Designing a minibinder against a YCII-related domain-containing protein

The target is a YCII-related domain-containing protein from an unclassified Corynebacterium.

Target sequence: MKTFLITYMYDTESSTIDQLRPPHRVFLAQLKEEGKLVGSGRLVEGTGAGNAIIILQLSENSTIADVENLLEDDPFCNHNAIDGRTIQVWDPTLKIWD

Starting binder: SAYEAVVDIFERSRVLSDEDIEIIRQAVDEFIEELRSADPEERKDIRIDATWLAKLIELMLRRDEMSPENRRILQELYRRLEREIKESEQQ

This is the structural model for those sequences.
Amino acid sequence: MKTFLITYMYDTESSTIDQLRPPHRVFLAQLKEEGKLVGSGRLVEGTGAGNAIIILQLSENSTIADVENLLEDDPFCNHNAIDGRTIQVWDPTLKIWD
Amino acid sequence: SAYEAVVDIFERSRVLSDEDIEIIRQAVDEFIEELRSADPEERKDIRIDATWLAKLIELMLRRDEMSPENRRILQELYRRLEREIKESEQQ
Repeated sequence: MKTFLITYMYDTESSTIDQLRPPHRVFLAQLKEEGKLVGSGRLVEGTGAGNAIIILQLSENSTIADVENLLEDDPFCNHNAIDGRTIQVWDPTLKIWD
Repeated sequence: SAYEAVVDIFERSRVLSDEDIEIIRQAVDEFIEELRSADPEERKDIRIDATWLAKLIELMLRRDEMSPENRRILQELYRRLEREIKESEQQ
């Protein structure tokens, strides 16, 4: 399995983000039921950049381009509601999940 | 919103009660009314949200426990919502 860390950046006061949050949660729920979602959530406090993270676990032959295509189904993305995102391959050498 | 309540039910429960089914019915009824009454410009956004609600109901049907009667009701709500979404595309 190959793990990806996605970080979203958006205006935390955006009414568009707030309106899209319910269908965005359904998009994530679908990934969870497909066994692709390790976790997701908002970054509510800290010294780093970013407003939310999504952690995916996909097949070993998956690429960053595959993740880009998958994220096009996210309402946050296909309504152009986010200011930016980053996608990184992550090697979780210590984890409490499978 | 009724939609938000349905998402909360899915996230917090693996067993759907009679009350949960009525919350879902309310959300479906609200989206159907909005699809039928919306101006063409607004209808696209309403259809997108309704499509995601339909996907959530489908997930519930696969994942959650419920009485046989509630399963039949939820299946009918799913079919009604899907039909109205498709009809809204033909406007």

All structures and binding changes here come from a computational model, not from measurement.

Q: The binder's Asp49, in helix 3, grazes the target's Pro23, while its Trp52 covers the target's Pro23, Val26, Phe27 and Pro75. What do D49Q and W52F do together?

A: Predicted binding is stronger, and this becomes the running best. Phe52 meets the target's Leu20, Pro23, Pro75 and His79, and Gln49 brushes its Gln19. The smaller ring may fit this largely nonpolar patch better, but neither substitution can be credited alone.

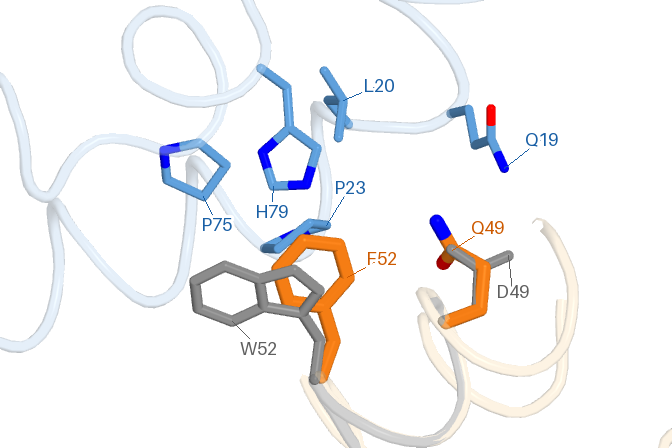
W52F and D49Q near the target's Gln19, Leu20, Pro23, Pro75 and His79, with old side chains gray (overlaid on the new pose), new ones orange and target residues blue. Dashes in these pictures mark polar contacts in a single prediction; only those that persist from model to model count as bonds in the text.

Q: The binder's Phe52 now lies against the target's Leu20, Pro23, Pro75 and His79. How does F52H fare?

A: Computed binding goes down. Histidine keeps only the two prolines, and its smaller, more polar ring probably suits this greasy surface less well.

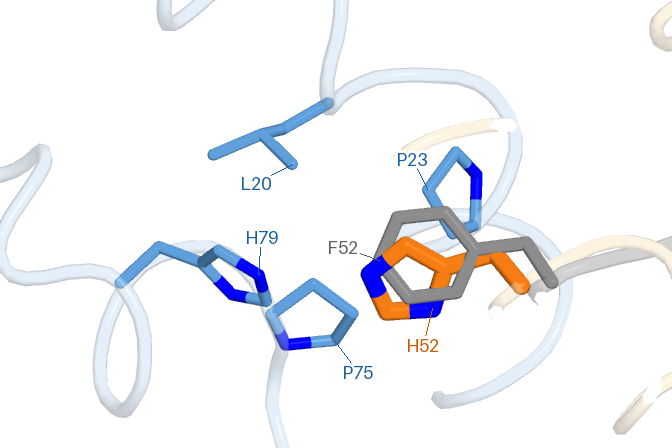
F52H with the target's Leu20, Pro23, Pro75 and His79.

Q: The binder's Gln49 makes only glancing contact with the target's Gln19. What happens with Q49H?

A: The modelled interface deteriorates sharply, and the binder can no longer be placed reliably. So light a contact does not explain so large a loss.

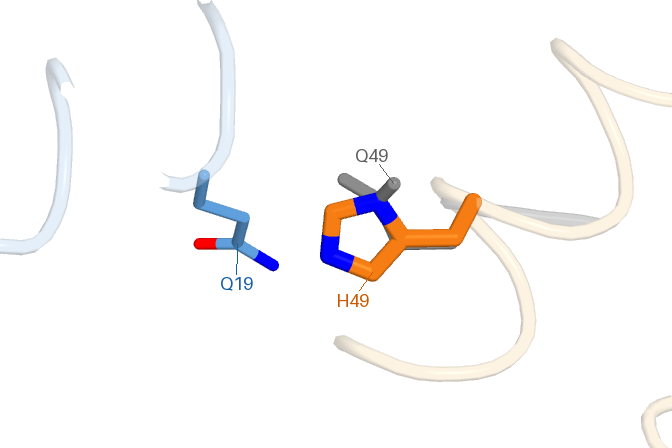
Q49H, overlaid on the earlier pose, beside the target's Gln19.

Q: The binder's Phe10 touches the target's Ala29, Phe52 sits in the proline patch, Leu56 touches the target's Val26, and Arg63 forms a salt bridge with its Glu33. What comes of F10L, F52V, L56F and R63N?

A: Predicted binding is much weaker, with no dependable pose. Two rings are removed, another is added and a charge pair is lost, so the cause cannot be singled out.

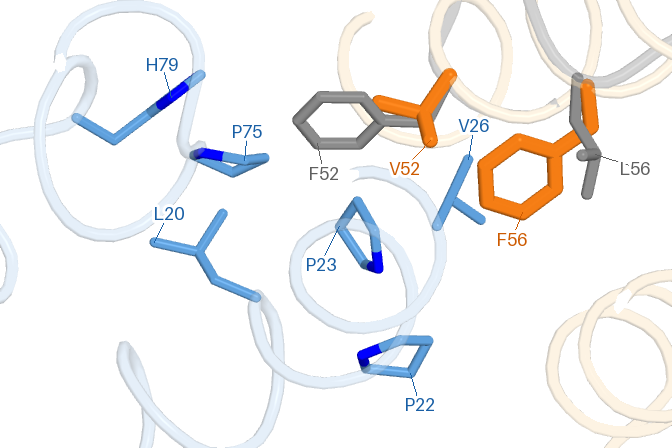
F52V and L56F, overlaid on the earlier pose, with target residues including Pro23, Val26 and Pro75.

Q: In helix 1, the binder's Glu11 leans on the target's Arg25 and makes a salt bridge with it. What about E11S?

A: It is expected to hurt badly, and the model settles on no clear arrangement. Serine is short and neutral, so the missing charge pair is a likely cause.

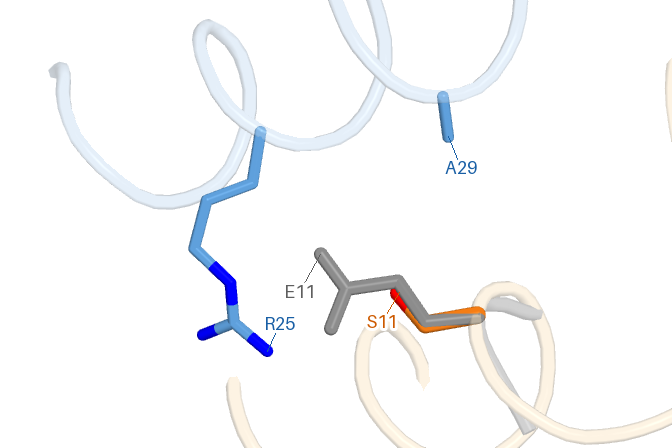
E11S, overlaid on the earlier pose, near the target's Arg25 and Ala29.

Q: The binder's Glu4 touches the target's Pro22 and also pairs with its Arg25. What does E4D do?

A: Computed binding drops steeply, leaving the pose uncertain. Aspartate keeps the charge but is one carbon shorter, so reach may matter here.

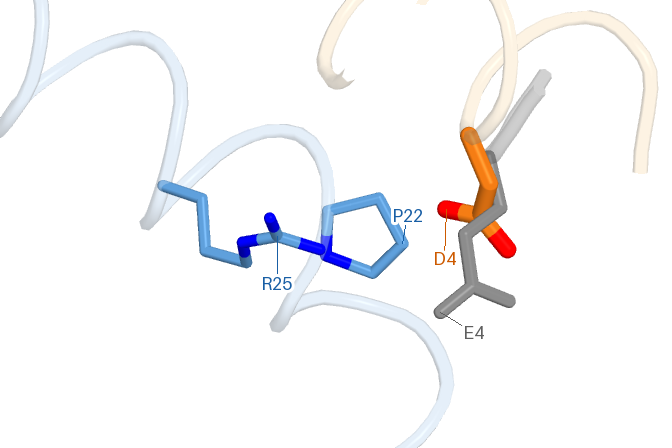
E4D with the target's Pro22 and Arg25.

Q: The binder's Asp45, in helix 3, has no consistent partner on the target. How does D45L turn out?

A: The modelled interface improves greatly, giving a new running best. Leu45 rests against the target's Gln19 and Leu20, and the binder's Gln49 gains a hydrogen bond to the backbone of that Gln19. Replacing a charge with a nonpolar side chain probably extends the buried surface, although a few contacts elsewhere are lost.

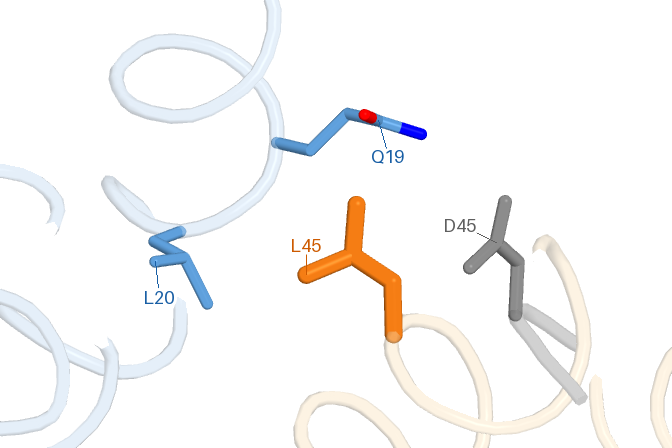
D45L with the target's Gln19 and Leu20.

Q: The binder's Asp8 forms a salt bridge with the target's Arg25, and its loop residue Arg14 skims the target's Glu33. What follows from D8Y with R14V?

A: Predicted binding is far weaker, and no trustworthy pose emerges. Both substitutions remove a charge near an opposite one, and this step cannot separate their effects.

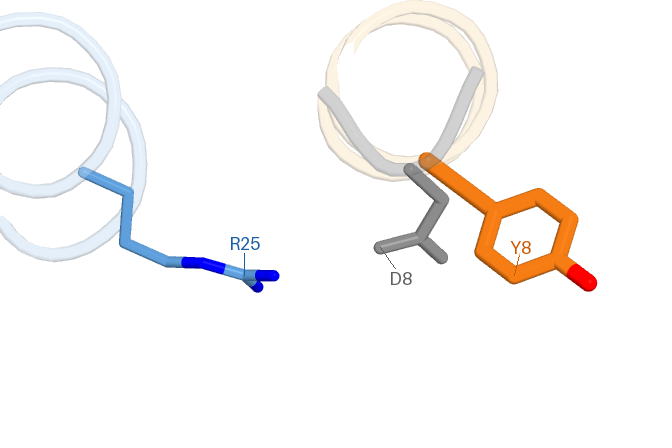
D8Y beside the target's Arg25.

Q: The binder's Val7, Ile48 and Leu59 touch the target's Arg25, His79 and Gln30 respectively, and Phe52 now covers its Pro23, Val26, Phe27 and Pro75. What do V7W, I48L, F52Y and L59T do?

A: Together they are expected to hurt a great deal. Trp7 and Leu48 reach more of the target, Thr59 shifts to its Glu33, and Tyr52 adds a hydrogen bond to the backbone of its Asp73. Yet the binder's Asp8 loses its salt bridge, and Leu45 leaves the target's Leu20. Added bulk may be displacing more valuable contacts.

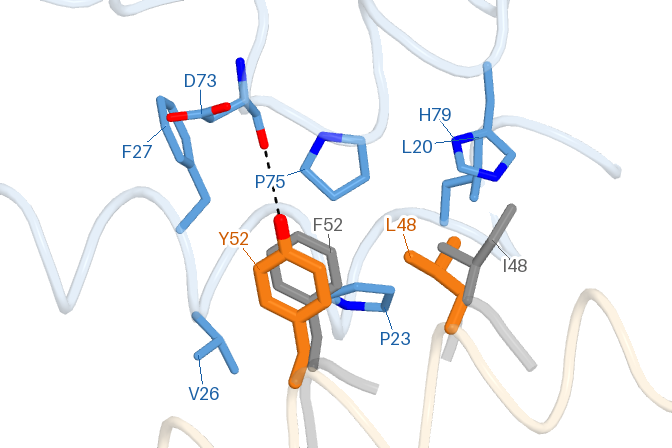
F52Y and I48L with target residues including Pro23, Asp73, Pro75 and His79.

Q: The binder's Leu45 lies against the target's Gln19 and Leu20, and Phe52 occupies the nonpolar patch. What is the effect of L45F with F52E?

A: The modelled interface deteriorates severely. The pose shifts, Phe45 only skims the target's Thr16 and Gln19, and the binder's Asp8 loses its salt bridge. Glu52 hydrogen bonds to the target's His79 but gives up its Val26 and Phe27. A charge in that patch is plausibly costly, though either substitution could be responsible.

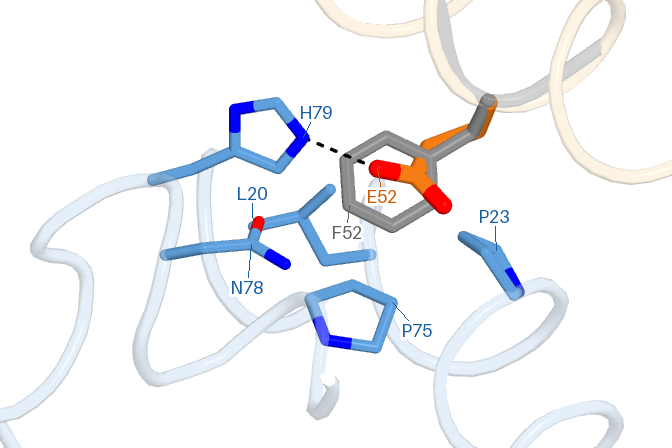
F52E, with the old binder overlaid on the new pose, near the target's Pro23, Pro75 and His79.

Q: The binder's Lys44, in helix 3, makes no lasting contact with the target. What does K44R bring?

A: Computed binding stays about level, and the substitution is not kept. Arg44 just brushes the target's His79, apparently too lightly to matter.

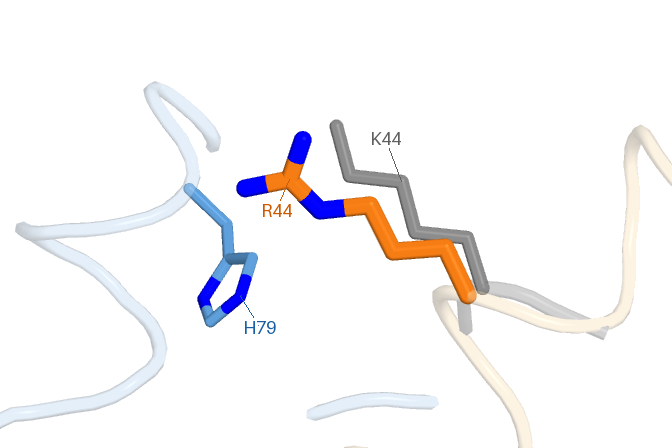
K44R beside the target's His79.

Q: The binder's Asp8 still pairs with the target's Arg25. What does D8Y do on its own?

A: Predicted binding is much weaker. Tyr8 finds no stable partner, which points to the lost salt bridge. This substitution alone could account for the earlier result with R14V.

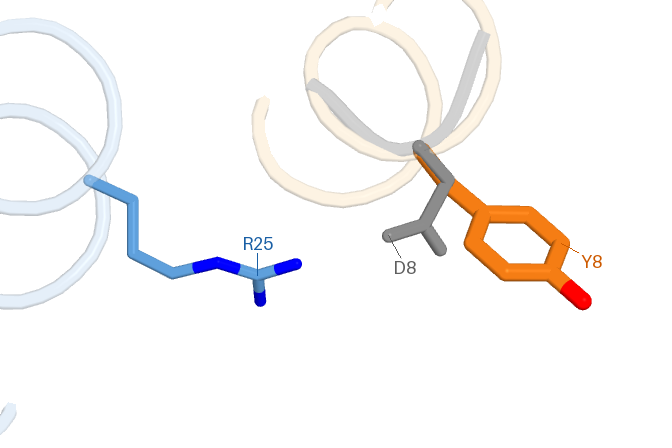
D8Y alone, with the target's Arg25.

Q: The binder's Phe52 covers the target's Pro23, Val26, Phe27 and Pro75. How does F52A compare?

A: Computed binding goes down. Alanine retains Pro23 and Val26 but loses the other two. Taken with the histidine result, this suggests the site favors both size and nonpolar character.

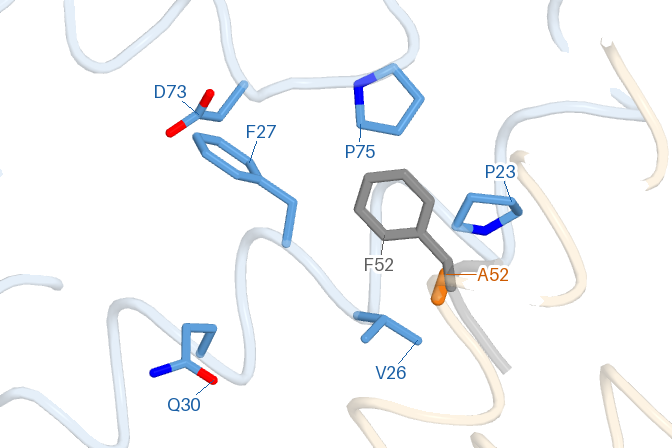
F52A with target residues including Pro23, Val26, Phe27 and Pro75.

Q: The binder's Tyr3, in helix 1, sits against the target's Pro22 and Pro23. What happens with Y3F?

A: It is expected to help, and it joins the running best. Phe3 keeps both prolines and adds the target's Val26, although the binder's Gln49 loses its hydrogen bond. Without the hydroxyl, the ring may settle closer to this nonpolar surface.

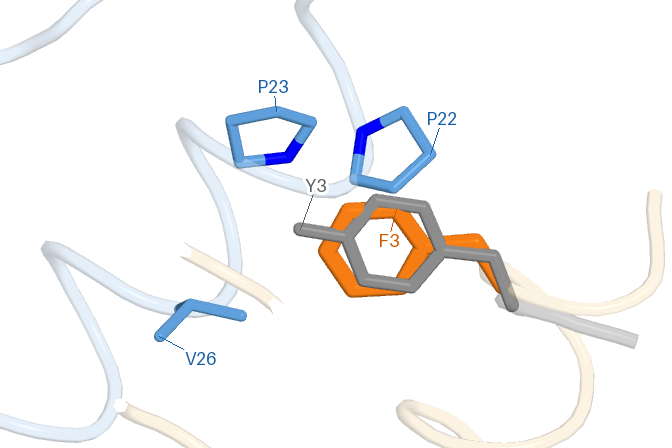
Y3F with the target's Pro22, Pro23 and Val26.

Q: The binder's Gln90, in helix 4, is away from the interface. What about Q90A?

A: Predicted binding is essentially unchanged, and the running best stands. Alanine does not engage the target either.

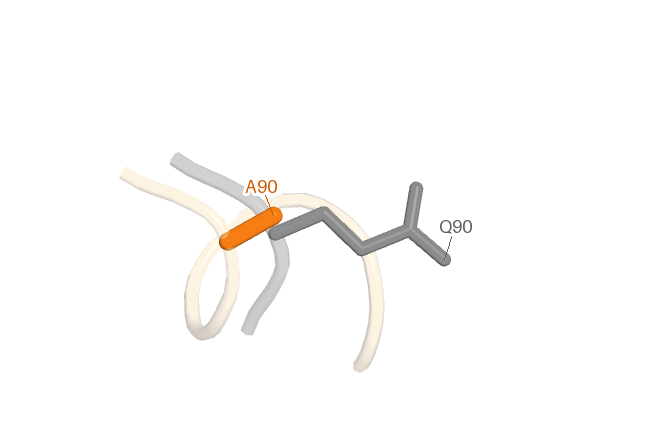
Q90A, with no target residue near enough to draw.

Q: The binder's Ile48 touches the target's His79, while Val6, Lys44 and Ile46 have no regular contacts. What do V6A, K44R, I46V and I48T do?

A: The modelled interface improves, and all four are carried forward. Arg44 and Thr48 both hydrogen bond to the target's His79. Arg44 also bonds to the backbone of its Asn78, Thr48 touches its Pro75, and the binder's Gln49 regains its hydrogen bond. Ala6 and Val46 stay out of contact. Since K44R alone made little difference, the polar pair may work together, but no step tests that.

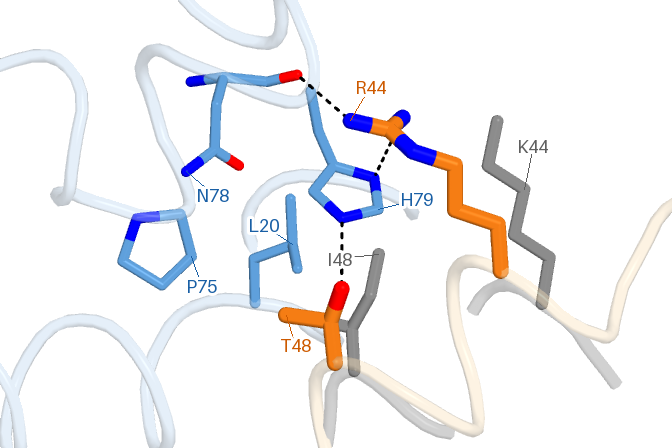
I48T and K44R with the target's Leu20, Pro75, Asn78 and His79.

Q: The binder's Phe3 touches the target's Pro22, Pro23 and Val26. What does the reversal F3Y do?

A: Computed binding hardly moves, and Phe3 stays. Tyrosine loses the target's Val26 at no clear cost, so the earlier preference for phenylalanine may be modest or depend on context.

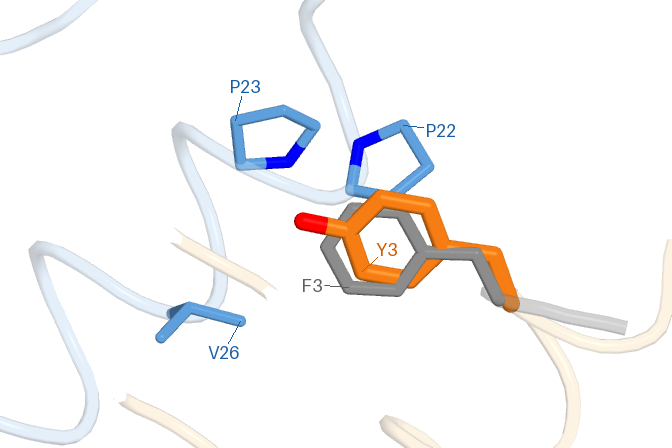
F3Y with the target's Pro22, Pro23 and Val26.

Q: The binder's Glu4 now just grazes the target's Pro22 and Arg25, and Arg14 its Glu33. The binder's Phe10 touches the target's Ala29 and Glu33, and Leu45 its Gln19 and Leu20. What results from E4R, F10M, R14F and L45E?

A: Predicted binding is weaker. Arg4 puts a positive charge near the target's Arg25, Met10 keeps only its Ala29, and Phe14 has no firm partner. Glu45 turns to the target's His79, while the binder's Arg44 loses its hydrogen bonds. Repulsion and lost packing may both contribute.

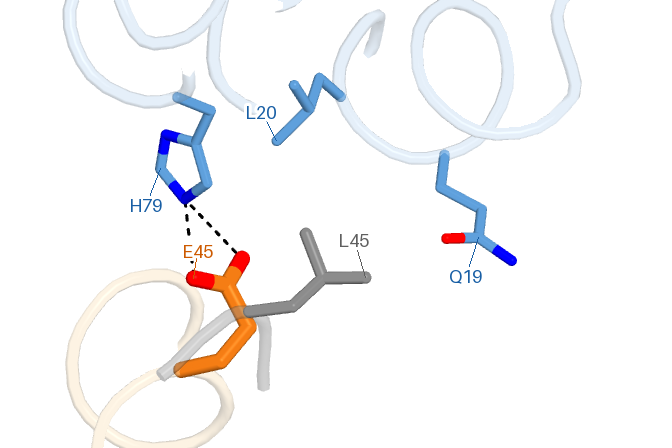
L45E with the target's Gln19, Leu20 and His79.

The best design overall carries Y3F, V6A, K44R, D45L, I46V, I48T, D49Q and W52F. Its predicted binding is far stronger than the starting binder's, and its interface is modelled with confidence.

Final binder: SAFEAAVDIFERSRVLSDEDIEIIRQAVDEFIEELRSADPEERRLVRTQATFLAKLIELMLRRDEMSPENRRILQELYRRLEREIKESEQQ

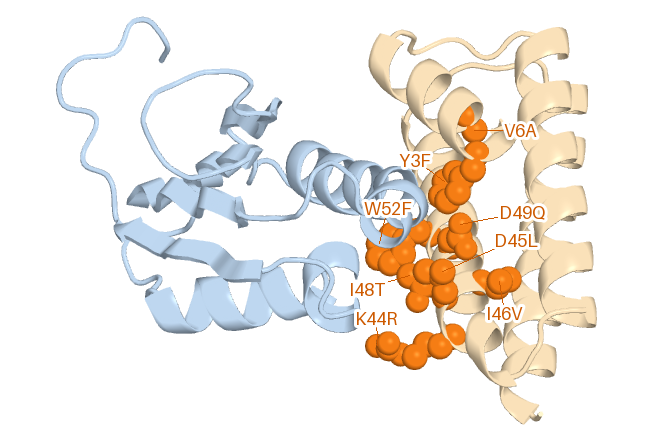
The final complex, with the target pale blue, the binder pale orange and side chains that differ from the start as orange spheres.

The predictions favor a nonpolar center with polar edges. On the binder, that means phenylalanine at 52 over the target's Pro23, Val26, Phe27 and Pro75, leucine at 45 against its Gln19 and Leu20, and an aromatic ring at 3 on its Pro22 and Pro23. They also favor the binder's acidic Glu4, Asp8 and Glu11 around the target's Arg25, and the binder's Gln49 beside the target's Gln19.

Arg44 and Thr48 on the binder offer hydrogen bonds to the target's His79, though their support comes from a combined step. The binder's Val7, Phe10, Leu56, Leu59 and Arg63 line the target's helix from Pro22 to Glu33, but none is tested alone.

The predictions argue against removing or shortening the acids near the target's Arg25, putting histidine at binder position 49, and making position 52 small or polar.